# Shaping an antibody against an acyl carrier protein

A phenylalanine, set among aliphatic side chains and flanked by lysines, marks a greasy patch on a gammaproteobacterial acyl carrier protein. This patch and its neighboring helical surface were the target of an antibody Fv. All structures and binding outcomes here were computed, not measured.

Target sequence: MSNVVRDFIVSLLEKKQAIPAVLDINDYRFMESGHIDSLAVMKFILQIEDKFDIEISDEDMLSQQFQTVGGLSAIVNEKIGLK

Starting design: VH: QVQLVQSGAEVKKPGSSVKVSCKASGYTFTSYHMHWVRQAPGQGLEWIGYILPYTGYTEYNQNFKDKATITADESTNTAYMELSSLRSEDTAFYFCARIQGEDDYWGQGTTVTVSS VL: DIQLTQSPSSLSASVGDRVTMSCKSSQSLEGWDPGKYGLAWYQQKPGKAPKLLIYWADKLQSGVPSRFSGSGSGTDFTLTISSLQPEDIATYYCHQDVPLDTFGGGTKLEIK

Numbering is sequential along each chain. Antibody residues are marked heavy or light; all others belong to the target. Each candidate was built on, and compared with, the best so far, called the working design.

## The edges of the site

The first candidate put tyrosine in place of heavy Glu59, a salt-bridge partner of Lys51, and arginine in place of light Trp32, which lay against Leu12, Lys16, Ile36, Ala40 and Phe44. Its predicted affinity trailed far behind the starting design's, and no reliable pose emerged. Losing the charge pair or burying arginine in a greasy patch could each explain this.

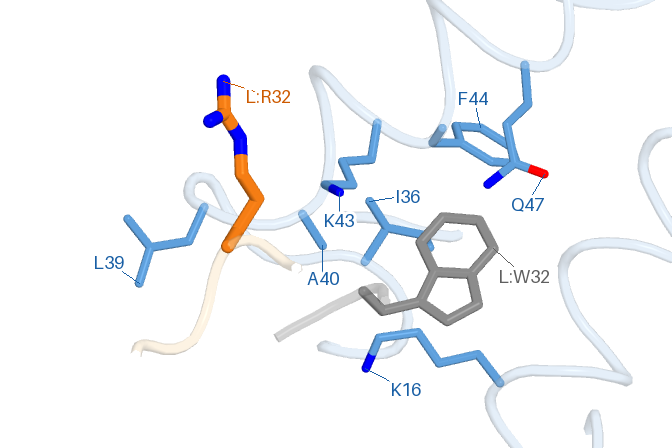
Arginine in place of light Trp32, overlaid on the earlier pose near Lys16, Ile36 and Phe44, with the old side chain gray, the new orange and target residues blue. Dashes in these pictures mark polar contacts in a single prediction; the text goes by what most predictions agree on, which may be fewer bonds.

Next came alanine in place of light Gly31, which grazed Lys43, and tyrosine in place of light Pro99, whose backbone hydrogen-bonded to Lys15. Carrying both, the binder was predicted to attach more firmly, and this became the working design. The contacts stayed the same and did not explain the gain.

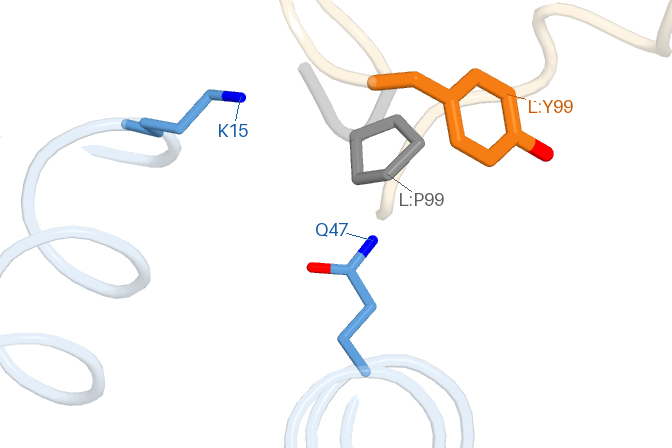
Tyrosine in place of light Pro99, with Lys15 and Gln47.

## Along the first helix

Valine was tried in place of heavy His33, in CDR-H1, which hydrogen-bonded to Ser11 and rested on Ser11, Glu14 and Lys15. The computed verdict was strongly unfavorable. Valine reached only Lys15, probably being too short and nonpolar to do histidine's job.

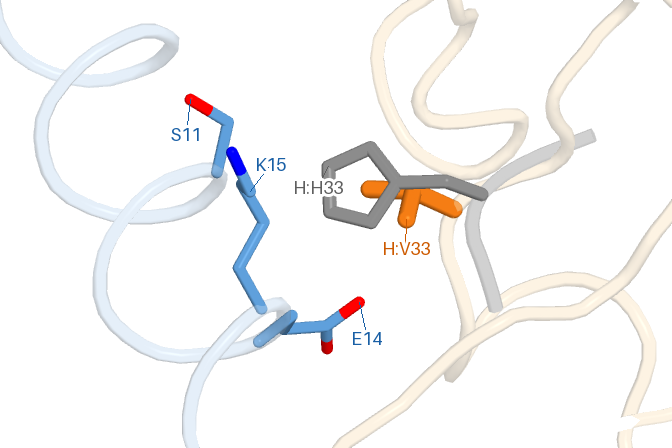
Valine in place of heavy His33, with Ser11, Glu14 and Lys15.

Alanine in place of heavy Ser31, which skimmed Glu14, accompanied arginine in place of heavy Tyr57. This CDR-H2 tyrosine covered Asp7, Phe8 and Ser11 and hydrogen-bonded to Lys51. Modelled engagement waned sharply, leaving no dependable pose. Arginine may have suited Phe8 and Lys51 poorly, though neither swap was isolated.

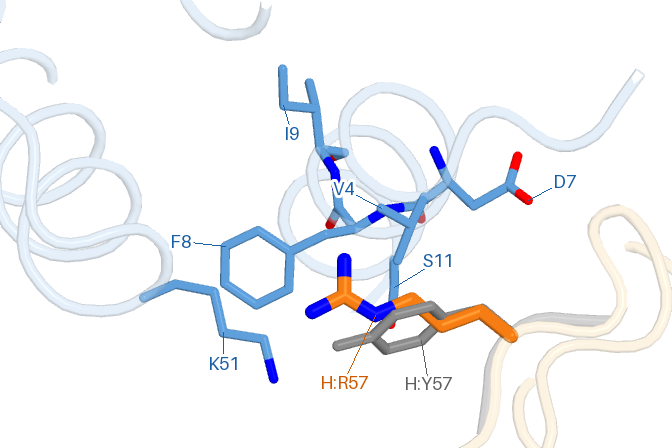
Arginine in place of heavy Tyr57, overlaid on the earlier pose near Asp7, Phe8 and Lys51.

Serine in place of heavy Tyr57 altered that same contact on its own. The predicted affinity fell far short of the working design's, again without a trustworthy pose. Serine has a hydroxyl but presumably lacked the reach and packing surface of the ring.

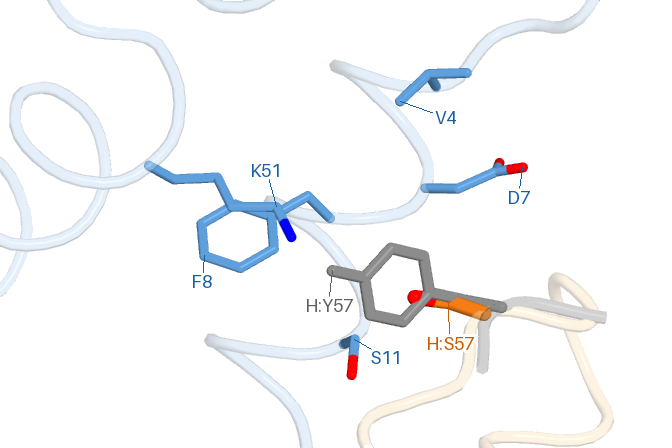
Serine in place of heavy Tyr57, with Asp7, Phe8, Ser11 and Lys51.

Phenylalanine in place of heavy Tyr57 was paired with valine in place of heavy Leu52, which touched Val10, Ser11 and Glu14. With these swaps, the binder was expected to hold less firmly. The ring kept its packing but lost the Lys51 bond, while valine touched only Ser11. Either loss could have mattered.

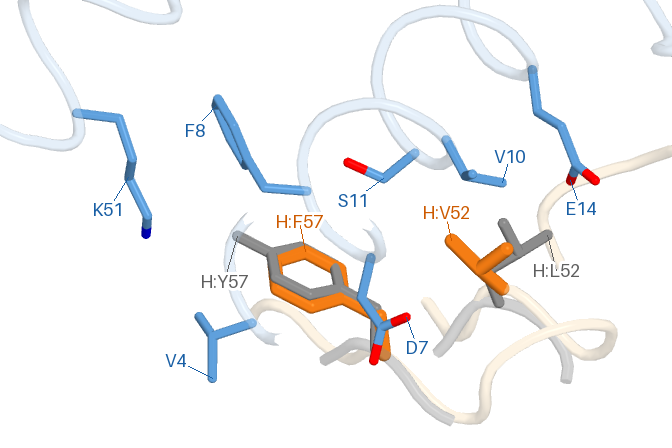
Phenylalanine in place of heavy Tyr57 and valine in place of heavy Leu52, with Phe8, Val10, Ser11 and Lys51.

Leucine in place of heavy His33 revisited the partner of Ser11. The predicted verdict was heavily unfavorable. Leucine reached Glu14 and Lys15 but, like valine, could not hydrogen-bond to Ser11, suggesting that hydrophobic bulk was no substitute for the polar ring.

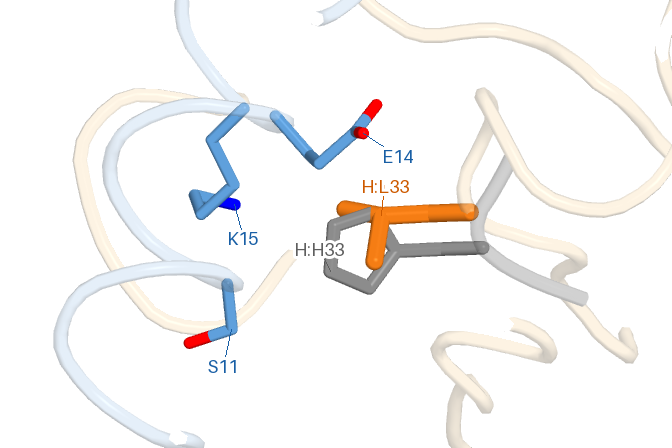
Leucine in place of heavy His33, with Ser11, Glu14 and Lys15.

Another candidate combined arginine in place of heavy Ser31, beside Glu14, with isoleucine in place of heavy Tyr57, over Phe8. Computed engagement dropped steeply, and the pose was uncertain. Losing tyrosine's ring and hydroxyl was a plausible cause, but the arginine may have contributed.

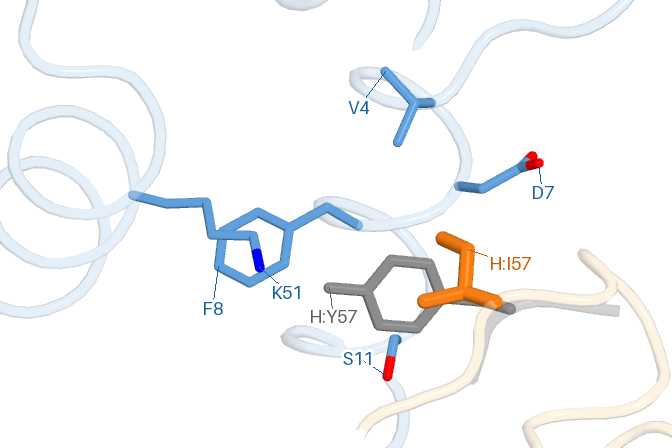
Isoleucine in place of heavy Tyr57, overlaid on the earlier pose near Phe8, Ser11 and Lys51.

Isoleucine in place of heavy Leu52, over Val10, Ser11 and Glu14, came with glycine in place of light Asp97, whose backbone bonded to Lys15. The pair's predicted affinity lagged far behind the working design's, with no convincing pose. Altered branching or a looser CDR-L3 might have been responsible.

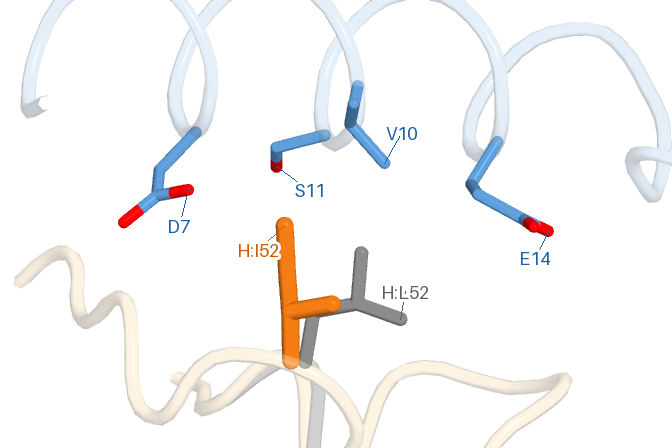
Isoleucine in place of heavy Leu52, overlaid on the earlier pose near Val10, Ser11 and Glu14.

## The two phenylalanines and their surroundings

Phenylalanine went in place of light Trp32, the CDR-L1 residue covering the Phe44 patch. This binder was predicted to attach more firmly and became the working design. The smaller ring kept Leu12, Lys16 and Phe44, met Lys43, and left Ile36 and Ala40. An aromatic ring seemed to suit the patch, though the contacts did not explain the improvement.

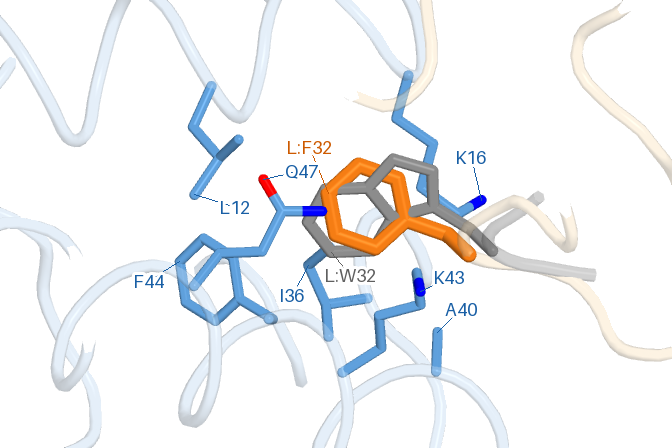
Phenylalanine in place of light Trp32, with Leu12, Lys16, Lys43 and Phe44.

Tryptophan was then tried in place of heavy Tyr57, between Phe8 and Lys51. The modelled verdict was decidedly unfavorable. The larger ring added packing against Val4 and Lys51 but made no hydrogen bond to the lysine. Tyrosine's shape and hydroxyl apparently mattered more than extra surface.

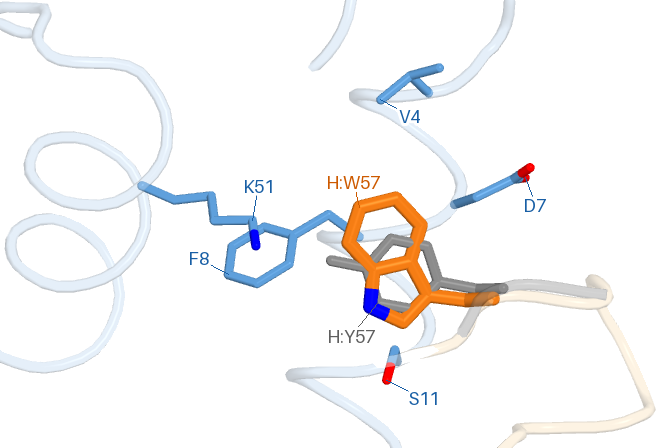
Tryptophan in place of heavy Tyr57, with Val4, Phe8 and Lys51.

Tryptophan in place of light Phe32, on the Phe44 patch, was combined with aspartate in place of light Val98, which brushed Lys15, Lys43 and Gln47. Predicted engagement intensified, and both swaps entered the working design. Both residues hydrogen-bonded to Gln47, and light Tyr99 now met Phe8 and Gln47 and bonded to Asp50. Only the aspartate distinguished this candidate from the earlier working design with tryptophan and light Tyr99, so it likely enabled this polar network.

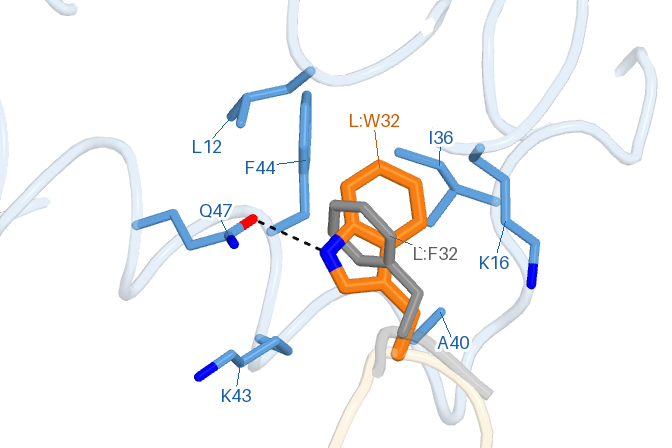
Tryptophan in place of light Phe32, with Leu12, Ile36, Phe44 and Gln47.

## Around Lys15 and Gln47

Arginine was put in place of heavy Tyr50, which lightly touched Ser11 and Lys15. The expected affinity was far below the working design's. Arginine brought positive charge close to Lys15, and repulsion probably disturbed the nearby packing, as heavy His33 lost that lysine and heavy Leu52 lost Ser11.

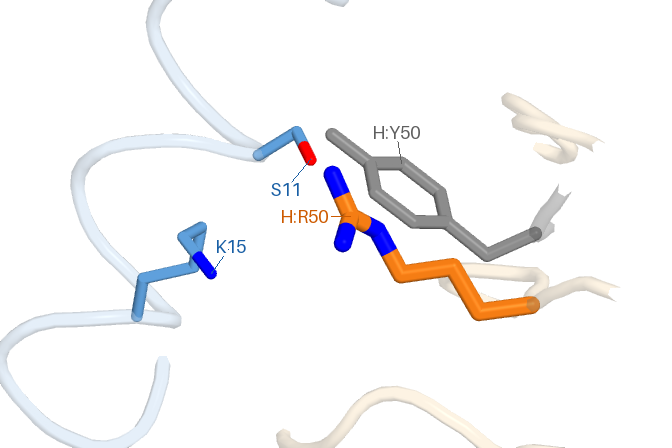
Arginine in place of heavy Tyr50, with Ser11 and Lys15.

Arginine in place of heavy Tyr54, which rested on Val10, joined phenylalanine in place of heavy Gln100, which bonded to the backbone of Glu14 and Lys15. The binder was predicted to attach about as firmly, so the working design stood. Arginine formed a salt bridge with Glu14 and bonded to the Ile19 backbone, while phenylalanine lay along Lys15, Lys16 and Gln17. The gains may simply have offset the losses.

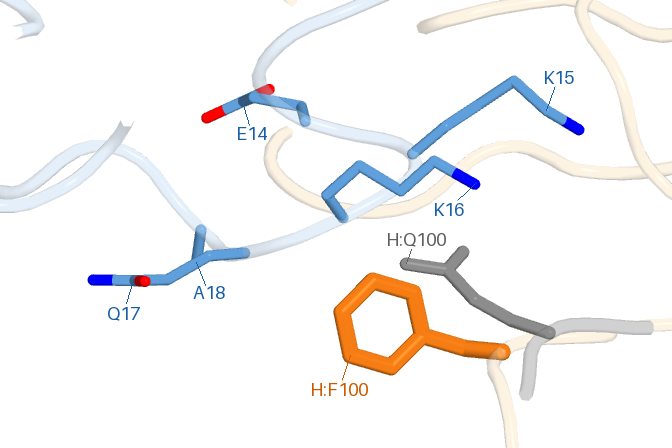
Phenylalanine in place of heavy Gln100, with Glu14, Lys15, Lys16 and Gln17.

Asparagine was tested in place of light Asp97, by now only grazing Lys15. The computed verdict was strongly unfavorable. Its backbone bonded to Lys15, but light Tyr99 lost Gln47 and Asp50. The negative charge may have helped position CDR-L3 beside the lysine.

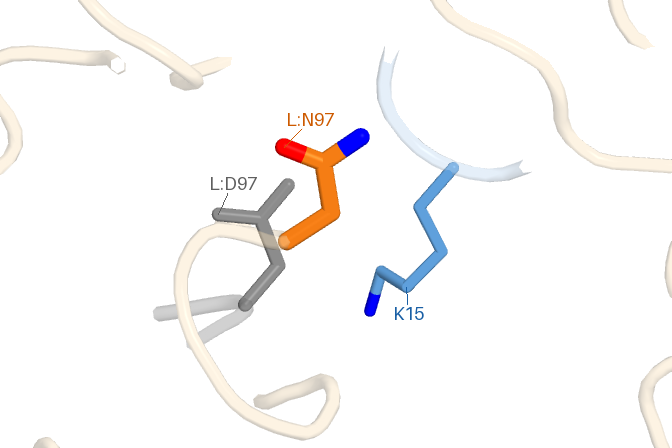
Asparagine in place of light Asp97, with Lys15.

Asparagine in place of heavy Tyr57, over Phe8, came with aspartate in place of light Glu30, now scarcely touching Lys43. Modelled engagement weakened greatly. Asparagine bonded to Ser11 and light Asp30's backbone to Lys43, but heavy position 57 lost Phe8 and Lys51, and the Gln47 bonds were disrupted. Given the earlier single swaps, losing the tyrosine was the likelier cause.

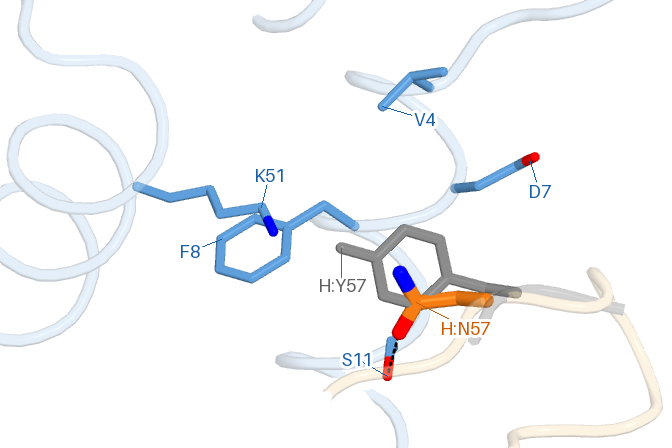
Asparagine in place of heavy Tyr57, with Asp7, Phe8, Ser11 and Lys51.

Valine went in place of both heavy Tyr50, at the fringe of Ser11 and Lys15, and light Asp98, bonded to Gln47. The predicted affinity trailed the working design's by a wide margin. Heavy Val50 made no lasting contact, light Val98 could not bond to Gln47, and light Tyr99 lost Phe8, Gln47 and Asp50. This fitted an organizing role for the aspartate, though the heavy swap may also have hurt.

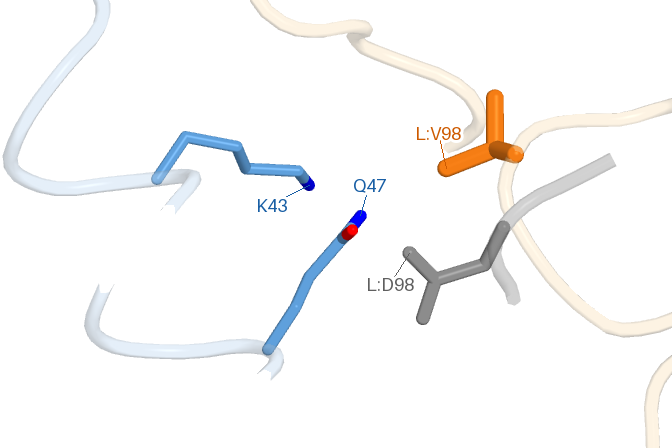
Valine in place of light Asp98, with Lys43 and Gln47.

## The whole interface

The best design overall carried alanine in place of light Gly31, aspartate in place of light Val98 and tyrosine in place of light Pro99, with light Trp32 restored. It was predicted to bind far better than the start, in a confidently modelled pose.

Final design: VH: QVQLVQSGAEVKKPGSSVKVSCKASGYTFTSYHMHWVRQAPGQGLEWIGYILPYTGYTEYNQNFKDKATITADESTNTAYMELSSLRSEDTAFYFCARIQGEDDYWGQGTTVTVSS VL: DIQLTQSPSSLSASVGDRVTMSCKSSQSLEAWDPGKYGLAWYQQKPGKAPKLLIYWADKLQSGVPSRFSGSGSGTDFTLTISSLQPEDIATYYCHQDDYLDTFGGGTKLEIK

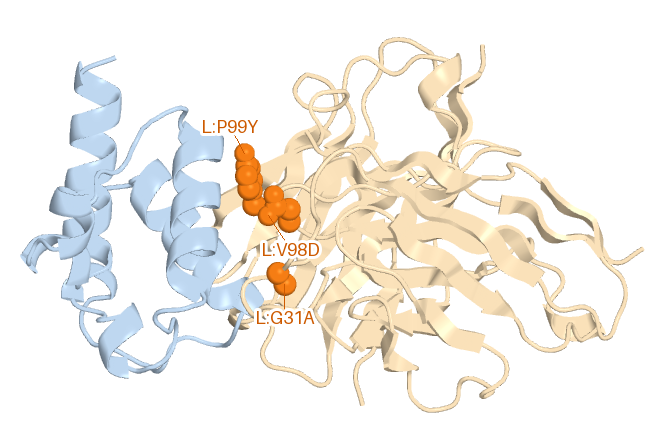
The final complex, with the target pale blue, the binder pale orange and side chains differing from the start as orange spheres.

The predictions favored an aromatic ring at light 32 on the Leu12 and Phe44 patch, with tryptophan also bonding to Gln47. Beside it, they favored light Asp98 toward Gln47 and light Tyr99 spanning Phe8, Asp50 and Lys51. Along the first helix, they favored polar rings: heavy His33 bonded to Ser11, and heavy Tyr57 covering Phe8 while reaching Lys51. Heavy Leu52 supplied packing at Val10, and heavy Glu59, light Asp33 and light Asp101 paired with Lys51, Lys16 and Lys15, respectively.

The predictions argued against positive charge near Lys15, neutralizing light Asp97, aliphatic residues at heavy 33, and trading heavy Tyr57's hydrogen bond for more bulk.